User: The target is a MarR family transcriptional regulator from Pseudomonas. What is the site like where this 93-residue minibinder sits?

Target sequence: MLDLKKPANQQMAMEAFFFGYQAFTAKADEMLARRGFSRVHQRIVFFIARYPGLSVKELLTVLGVSKQALNAPLRQLIAMNLVNSAAPEADKRKRLLALTEDGTRFEEALRREQVKLLQRVFGDAGQQAVDGWLAVNRALGQTLQSGACPAGAGTE

Starting binder: SEEPLEELPPEERHARIERDIEARAAELFDELAEALRAGDDKRAEETVLEIAYLLGLDEDEVDEIMDKVKKYKEEGDEAILEDILETLEELKQ

This is the structural model for those sequences.
Amino acid sequence: MLDLKKPANQQMAMEAFFFGYQAFTAKADEMLARRGFSRVHQRIVFFIARYPGLSVKELLTVLGVSKQALNAPLRQLIAMNLVNSAAPEADKRKRLLALTEDGTRFEEALRREQVKLLQRVFGDAGQQAVDGWLAVNRALGQTLQSGACPAGAGTE
Amino acid sequence: SEEPLEELPPEERHARIERDIEARAAELFDELAEALRAGDDKRAEETVLEIAYLLGLDEDEVDEIMDKVKKYKEEGDEAILEDILETLEELKQ
């Protein structure tokens, strides 16, 4: 058990999390930057891919951002034909979202680069470390569910 | 006529998207005002839905606009129409 009473162990755990996340996002950030996109664009296409037929309001909920922060990225994805928006006949006030074929390829390309990194790192670290990593990250995510609006809690 | 968006540098691409949204929004806002003044309820509703698509409005934002449209239909007050257009300008930002 890592002794968190020691400042060096506190700093080591925090530094590992910071640099691990920075490494995890590095290739995807590069790919996003070439299109003038940010992580908000990646999150949008990720959640639409995971939950086809999300409404704009449901997308706001899972992203945890303001409508103001969503507007420009969403409009750009639609204009570039990566996301499609349609009103269902049953409720014309809703805007249901789906990825286009190009949007699907874009989301898959981003995700594939992150999966390639994970496959290499998991291979080097071994299964016991991967199981521990999953357990720790699931536990962290649950703290959002108990005290915040956790991603996916209302849809899963 | 113009180069495809994907062939532009990212900054130029985003600027052209913004320009095109601004131009189309201005057309749709004028169309909405015209439909409302004419009492053309079907055209007004269709125009609001087209604005919602263009601007990526959520359900609450669409409800807000539709409620104001209903109030304009009931009262005919041009101040309500001005409020609708100002609200749409704010939502466009």
């Amino acid at each position: 058990m890592l002794d968190l009473k020691k400042p060096a162990n506190q700093q080591m755990a925090m530094e590992a999390f910071f640099f691990g996340y920075q490494a995890f996002t590095a290739k995807a950030d590069e790919m996003l930057a070439r299109r003038g996109f940010s992580r908000v664009h990646q999150r949008i296409v990720f959640f639409i891919a995971r939950y086809p037929g999300l409404s704009v309001k449901e997308l706001l909920t899972v992203l945890g951002v303001s409508k103001q922060a969503l507007n420009a990225p969403l409009r750009q994805l639609i204009a570039m034909n990566l996301v499609n928006s349609a009103a269902p006949e049953a409720d014309k006030r809703k805007r249901l979202l789906a990825l286009t074929e190009d949007g699907t390829r874009f989301e898959e390309a981003l995700r594939r680069e992150q999966v390639k990194l994970l496959q290499r790192v998991f291979g080097d670290a071994g299964q016991q470390a991967v199981d521990g990593w999953l357990a720790v990250n699931r536990a962290l995510g649950q703290t959002l569910q108990s005290g915040a609006c956790p991603a996916g809690a209302g849809t899963e | 006529s113009e180069e495809p968006l994907e062939e532009l540098p990212p900054e130029e691409r985003h600027a052209r998207i913004e320009r095109d949204i601004e131009a189309r929004a201005a057309e749709l806002f004028d169309e909405l005002a015209e439909a409302l003044r004419a009492g053309d309820d079907k055209r007004a509703e269709e125009t609001v839905l087209e604005i919602a698509y263009l601007l990526g409005l959520d359900e609450d934002e669409v409800d807000e606009i539709m409620d104001k449209v209903k109030k304009y239909k009931e009262e005919g007050d041009e101040a309500i129409l001005e409020d609708i257009l100002e609200t749409l300008e704010e939502l466009k930002q």

Model: The site is mostly helical, with adjoining strand and loops. It is rich in positive charge, including the target's Lys57, Lys67, Arg75, Arg93 and Arg95, and offers nonpolar surface at Leu74, Ile78, Ala79 and Met80. Every structure and outcome here is computed, and none is measured.

User: What does the swap L57M do in the first round?

Model: Predicted affinity is about the same, so the starting design remains the running best. In the binder's loop, leucine and methionine alike only graze the target's Val56, Lys67 and Arg95, which probably leaves little to choose between them.

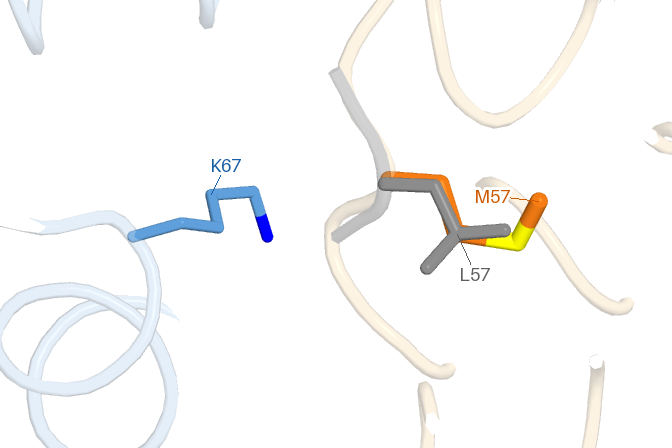
L57M near target Lys67, with the old side chain gray, the new one orange and the target's residues blue. The close-ups each come from a single predicted structure, whose polar contacts are dashed; the text counts only contacts that most of the models share.

User: What about G56L, next door?

Model: Predicted affinity is far higher, and this becomes the running best. The binder's Gly56 offers only a backbone hydrogen bond to target Lys67. Leucine keeps that bond and nestles against target Leu74, Arg75 and Ile78. Some neighboring contacts rearrange, but the likely gain is from covering nonpolar surface that glycine cannot reach.

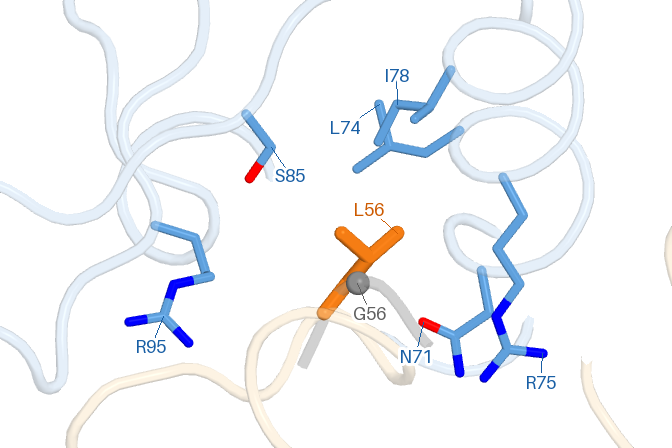
G56L among target Asn71, Leu74, Arg75, Ile78, Ser85 and Arg95.

User: How does R13W fare?

Model: It is inferior to the running best by the score. Arg13, in the binder's first helix, hydrogen-bonds to the backbone of target Arg35 and rests against Met80. Tryptophan touches target Phe37, Gln76 and Met80 but gives up the bond, and the extra packing apparently does not repay that.

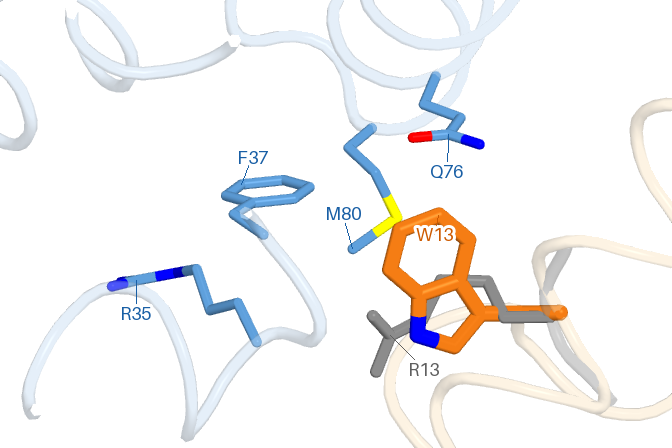
R13W with target Arg35, Phe37, Gln76 and Met80.

User: And I17M, a turn along that helix?

Model: Predicted affinity is lower, so Ile17 stays. Both side chains lie against target Gln76 and Ala79, so the contacts do not explain the drop. Flexible methionine may cost more to hold in place.

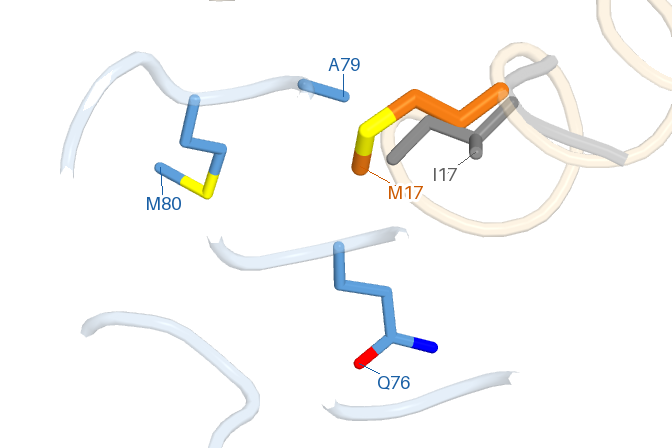
I17M beside target Gln76, Ala79 and Met80.

User: What happens with L55Q?

Model: By the score, this variant is inferior. Leu55, at the end of the binder's second helix, brushes target Lys67, Asn71 and Arg75, while glutamine brushes only Lys67 and Asn71. A salt bridge appears between binder Glu18 and target Arg75 without rescuing the swap. Such faint contacts explain little, though leucine may help seat the adjoining loop.

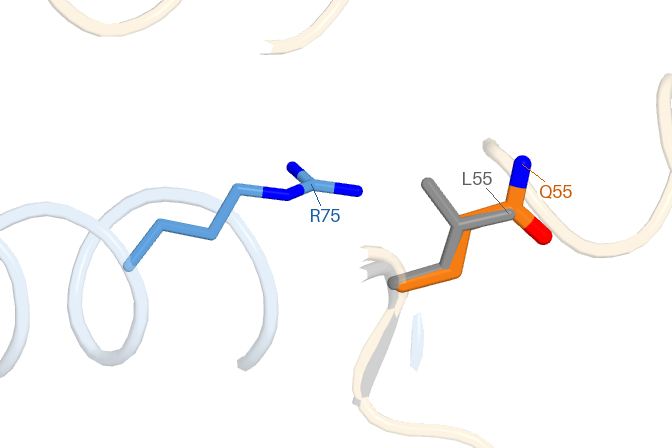
L55Q next to target Arg75.

User: Does H14F change anything?

Model: Predicted affinity is essentially unchanged, and His14 is kept. In the running best, this first-helix histidine touches and hydrogen-bonds to target Gln76. Phenylalanine loses the bond but spreads across target Gly36, Phe37 and Gln76, which looks like an even trade.

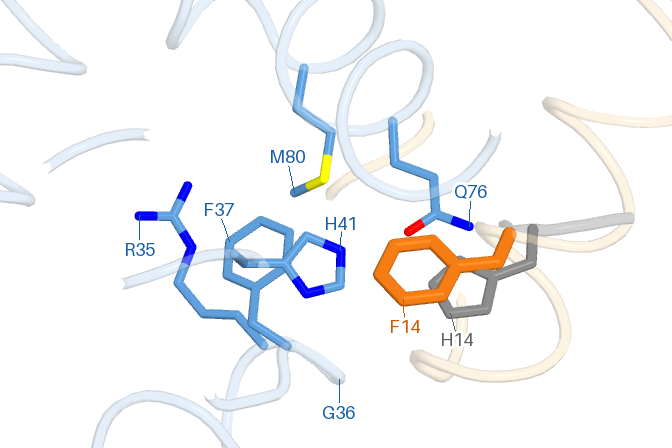
H14F with target Arg35, Gly36, Phe37, His41, Gln76 and Met80.

User: How about R13F?

Model: It gives lower predicted affinity. Phenylalanine keeps the contact with target Met80 but cannot make arginine's hydrogen bond to the Arg35 backbone. Binder His14 picks up a bond to that backbone, seemingly without compensating. Both aromatic swaps suggest that arginine's long reach and polar tip suit this spot.

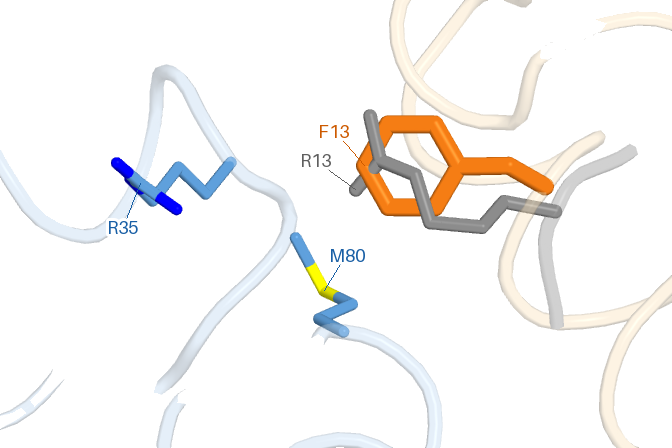
R13F near target Arg35 and Met80.

User: What does K92Y do in the binder's fourth helix?

Model: The result is inferior by the score. Binder Lys92 hydrogen-bonds through its backbone to target Arg75, whereas tyrosine only skims Asn71 and Arg75. The backbone bond from binder Gln93 to target Asn71 also goes. Since these are backbone bonds, the ring may be shifting the end of the helix.

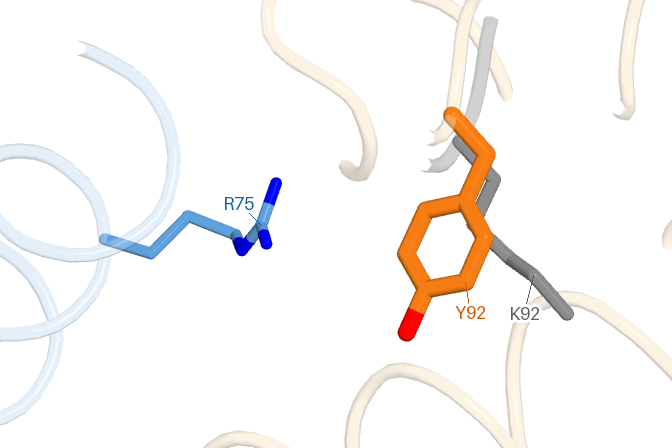
K92Y beside target Arg75.

User: And Y53E, in the second helix?

Model: Predicted affinity is higher, and the running best now carries G56L/Y53E. Tyrosine simply leans on target Ser85. Glutamate hydrogen-bonds to that serine and forms a salt bridge with target Arg95, so a carboxylate appears to be the better match for this polar, positive patch.

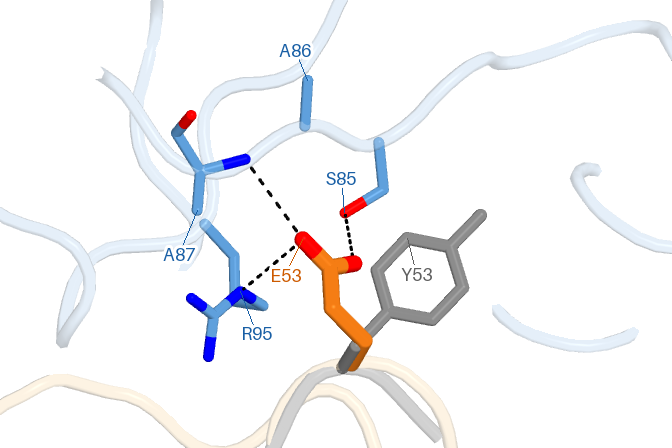
Y53E with target Ser85, Ala86, Ala87 and Arg95.

User: On that background, what does L56D do?

Model: It lowers predicted affinity. Aspartate keeps the backbone bond to target Lys67 and the contact with Leu74, but loses leucine's packing against Arg75 and Ile78. It bonds to target Ser85, while binder Glu53 loses its links to Ser85 and Arg95. The likely costs are uncovered nonpolar surface and competition between nearby carboxylates.

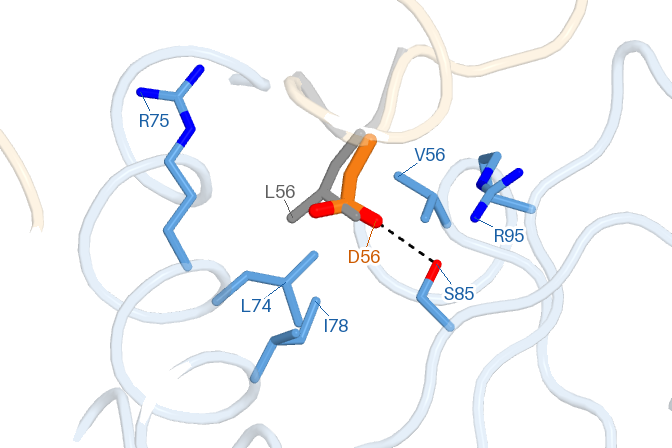
L56D among target Val56, Leu74, Arg75, Ile78, Ser85 and Arg95.

User: How does the round with E53I go?

Model: Isoleucine is inferior by the score, so Glu53 stays. The hydrogen bond to target Ser85 and salt bridge to Arg95 give way to a glancing touch on Arg95. That supports the idea that this position earns its place through polar contacts.

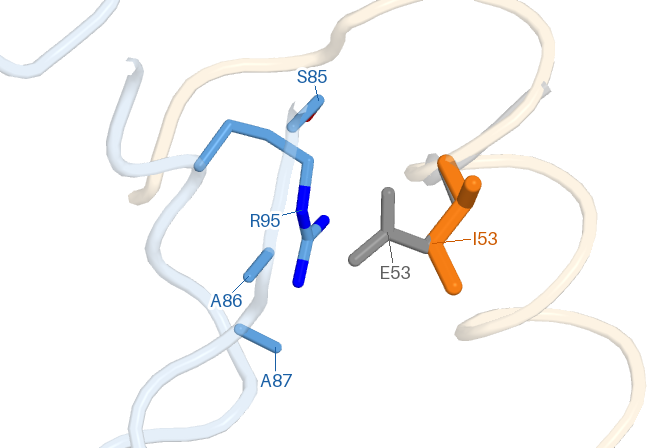
E53I with target Ser85, Ala86, Ala87 and Arg95.

User: What about L56W?

Model: Predicted affinity is far lower. Tryptophan retains leucine's contacts with target Lys67, Leu74, Arg75 and Ile78 and extends to Ser85, but binder Glu53 loses its bonds to Ser85 and Arg95. The large ring probably crowds that neighbor out, so touching more of the target need not help.

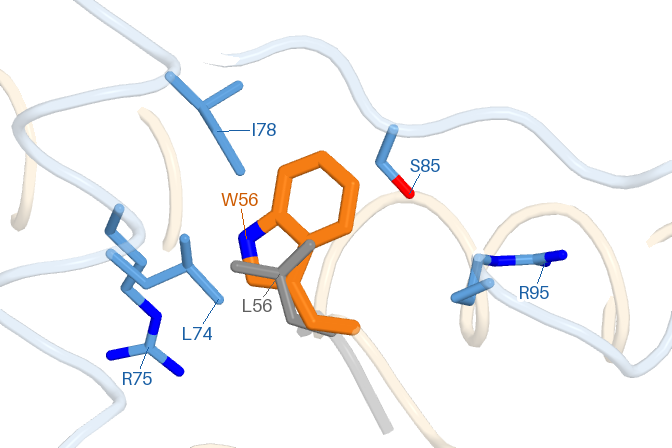
L56W among target Leu74, Arg75, Ile78, Ser85 and Arg95.

User: And L49Y?

Model: By the score it is about level with the running best, which keeps Leu49. This second-helix leucine rests against the target's Lys92, and tyrosine reaches Arg93 as well. Meanwhile binder Asp63 stops packing against that arginine, so the changes may cancel.

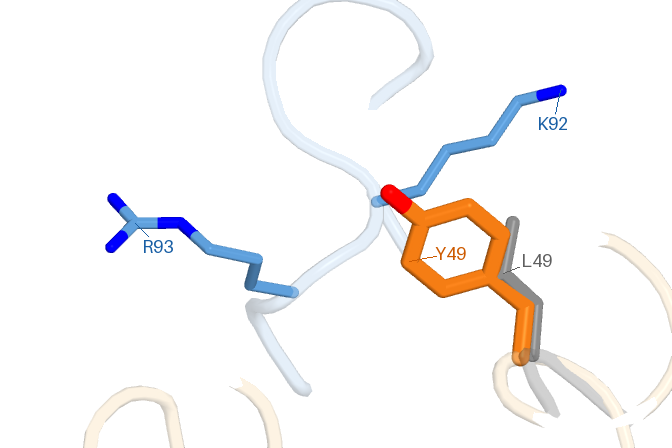
L49Y near target Lys92 and Arg93.

User: What comes of E6D?

Model: Predicted affinity holds about steady, and the swap is not carried forward. Neither acid makes lasting contact with the target from this binder loop. Binder Glu53 loses its hydrogen bond to target Ser85 here, hinting that this bond alone is not decisive.

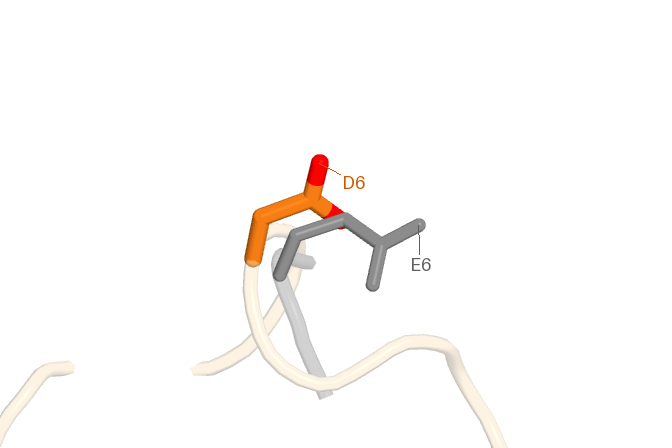
E6D, with no target residue close enough to be drawn.

User: What does L55Q do now that Glu53 is present?

Model: It is again inferior by the score. In this running best, the backbone of binder Leu55 hydrogen-bonds to target Arg75. Glutamine loses that bond and only grazes target Lys67 and Asn71, while Arg75 pairs with binder Glu18. Leucine is favored on both backgrounds, perhaps because it steadies the local backbone.

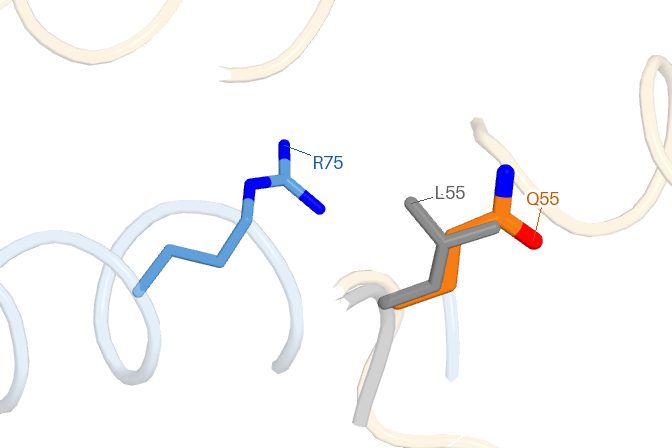
L55Q beside target Arg75.

User: How does I17F compare?

Model: Its predicted affinity is lower. Phenylalanine adds target Arg75 to isoleucine's contacts with Gln76 and Ala79. However, binder Pro10 leaves target Gly36, binder Arg13 loses its bond to target Arg35, and binder Glu53 loses its bond to target Ser85. New links from binder His14 to target Arg35 and binder Glu18 to target Arg75 do not seem to compensate. The ring plausibly nudges the first helix out of position.

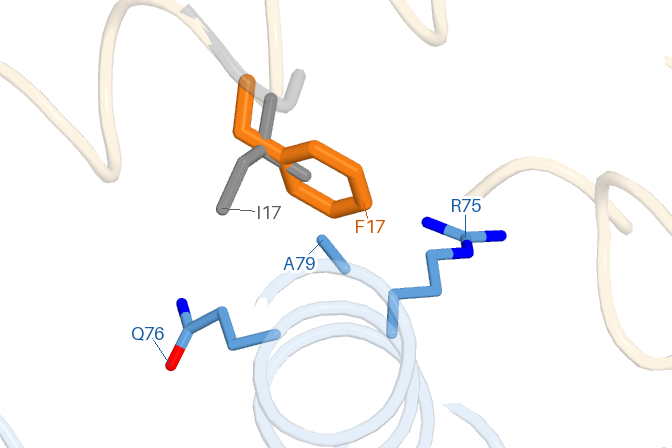
I17F with target Arg75, Gln76 and Ala79.

User: Which design is best overall?

Model: The one carrying G56L/Y53E. Its predicted affinity is far higher than the starting design's, and its interface is modelled with confidence.

Final sequence: SEEPLEELPPEERHARIERDIEARAAELFDELAEALRAGDDKRAEETVLEIAELLLLDEDEVDEIMDKVKKYKEEGDEAILEDILETLEELKQ

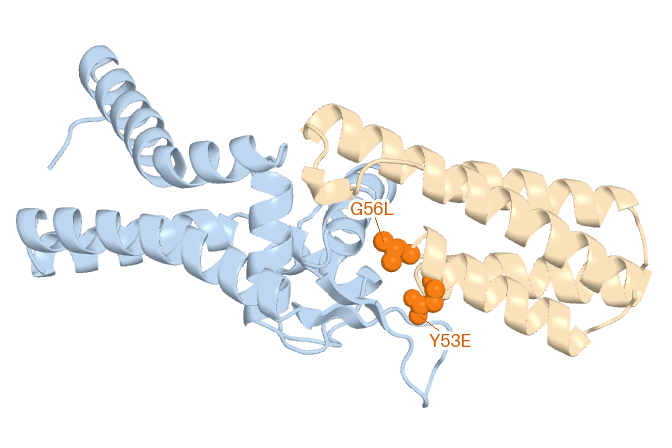
The whole final complex, with the target pale blue, the binder pale orange and the G56L/Y53E side chains as orange spheres.

User: What does this target want from a binder?

Model: The predictions favor a medium-sized nonpolar side chain at binder position 56, with leucine covering target Leu74, Arg75 and Ile78, and glutamate at 53 to meet target Ser85 and Arg95. In the first helix they prefer Arg13, which bonds to the target's Arg35 backbone, and compact Ile17 against target Gln76 and Ala79. They also favor keeping binder Leu55 and Lys92, whose backbones engage target Arg75. Binder Asp60, Glu61 and Asp63 pair with target Lys57, Lys67 and Arg93 respectively, though no swap tests them.

Binder positions 6, 14, 49 and 57 tolerate the swaps tried. The predictions argue against glycine, aspartate or tryptophan at 56, tyrosine or isoleucine at 53, aromatic rings at 13, 17 or 92, methionine at 17 and glutamine at 55. Added bulk looks least useful where it disturbs existing hydrogen bonds and salt bridges.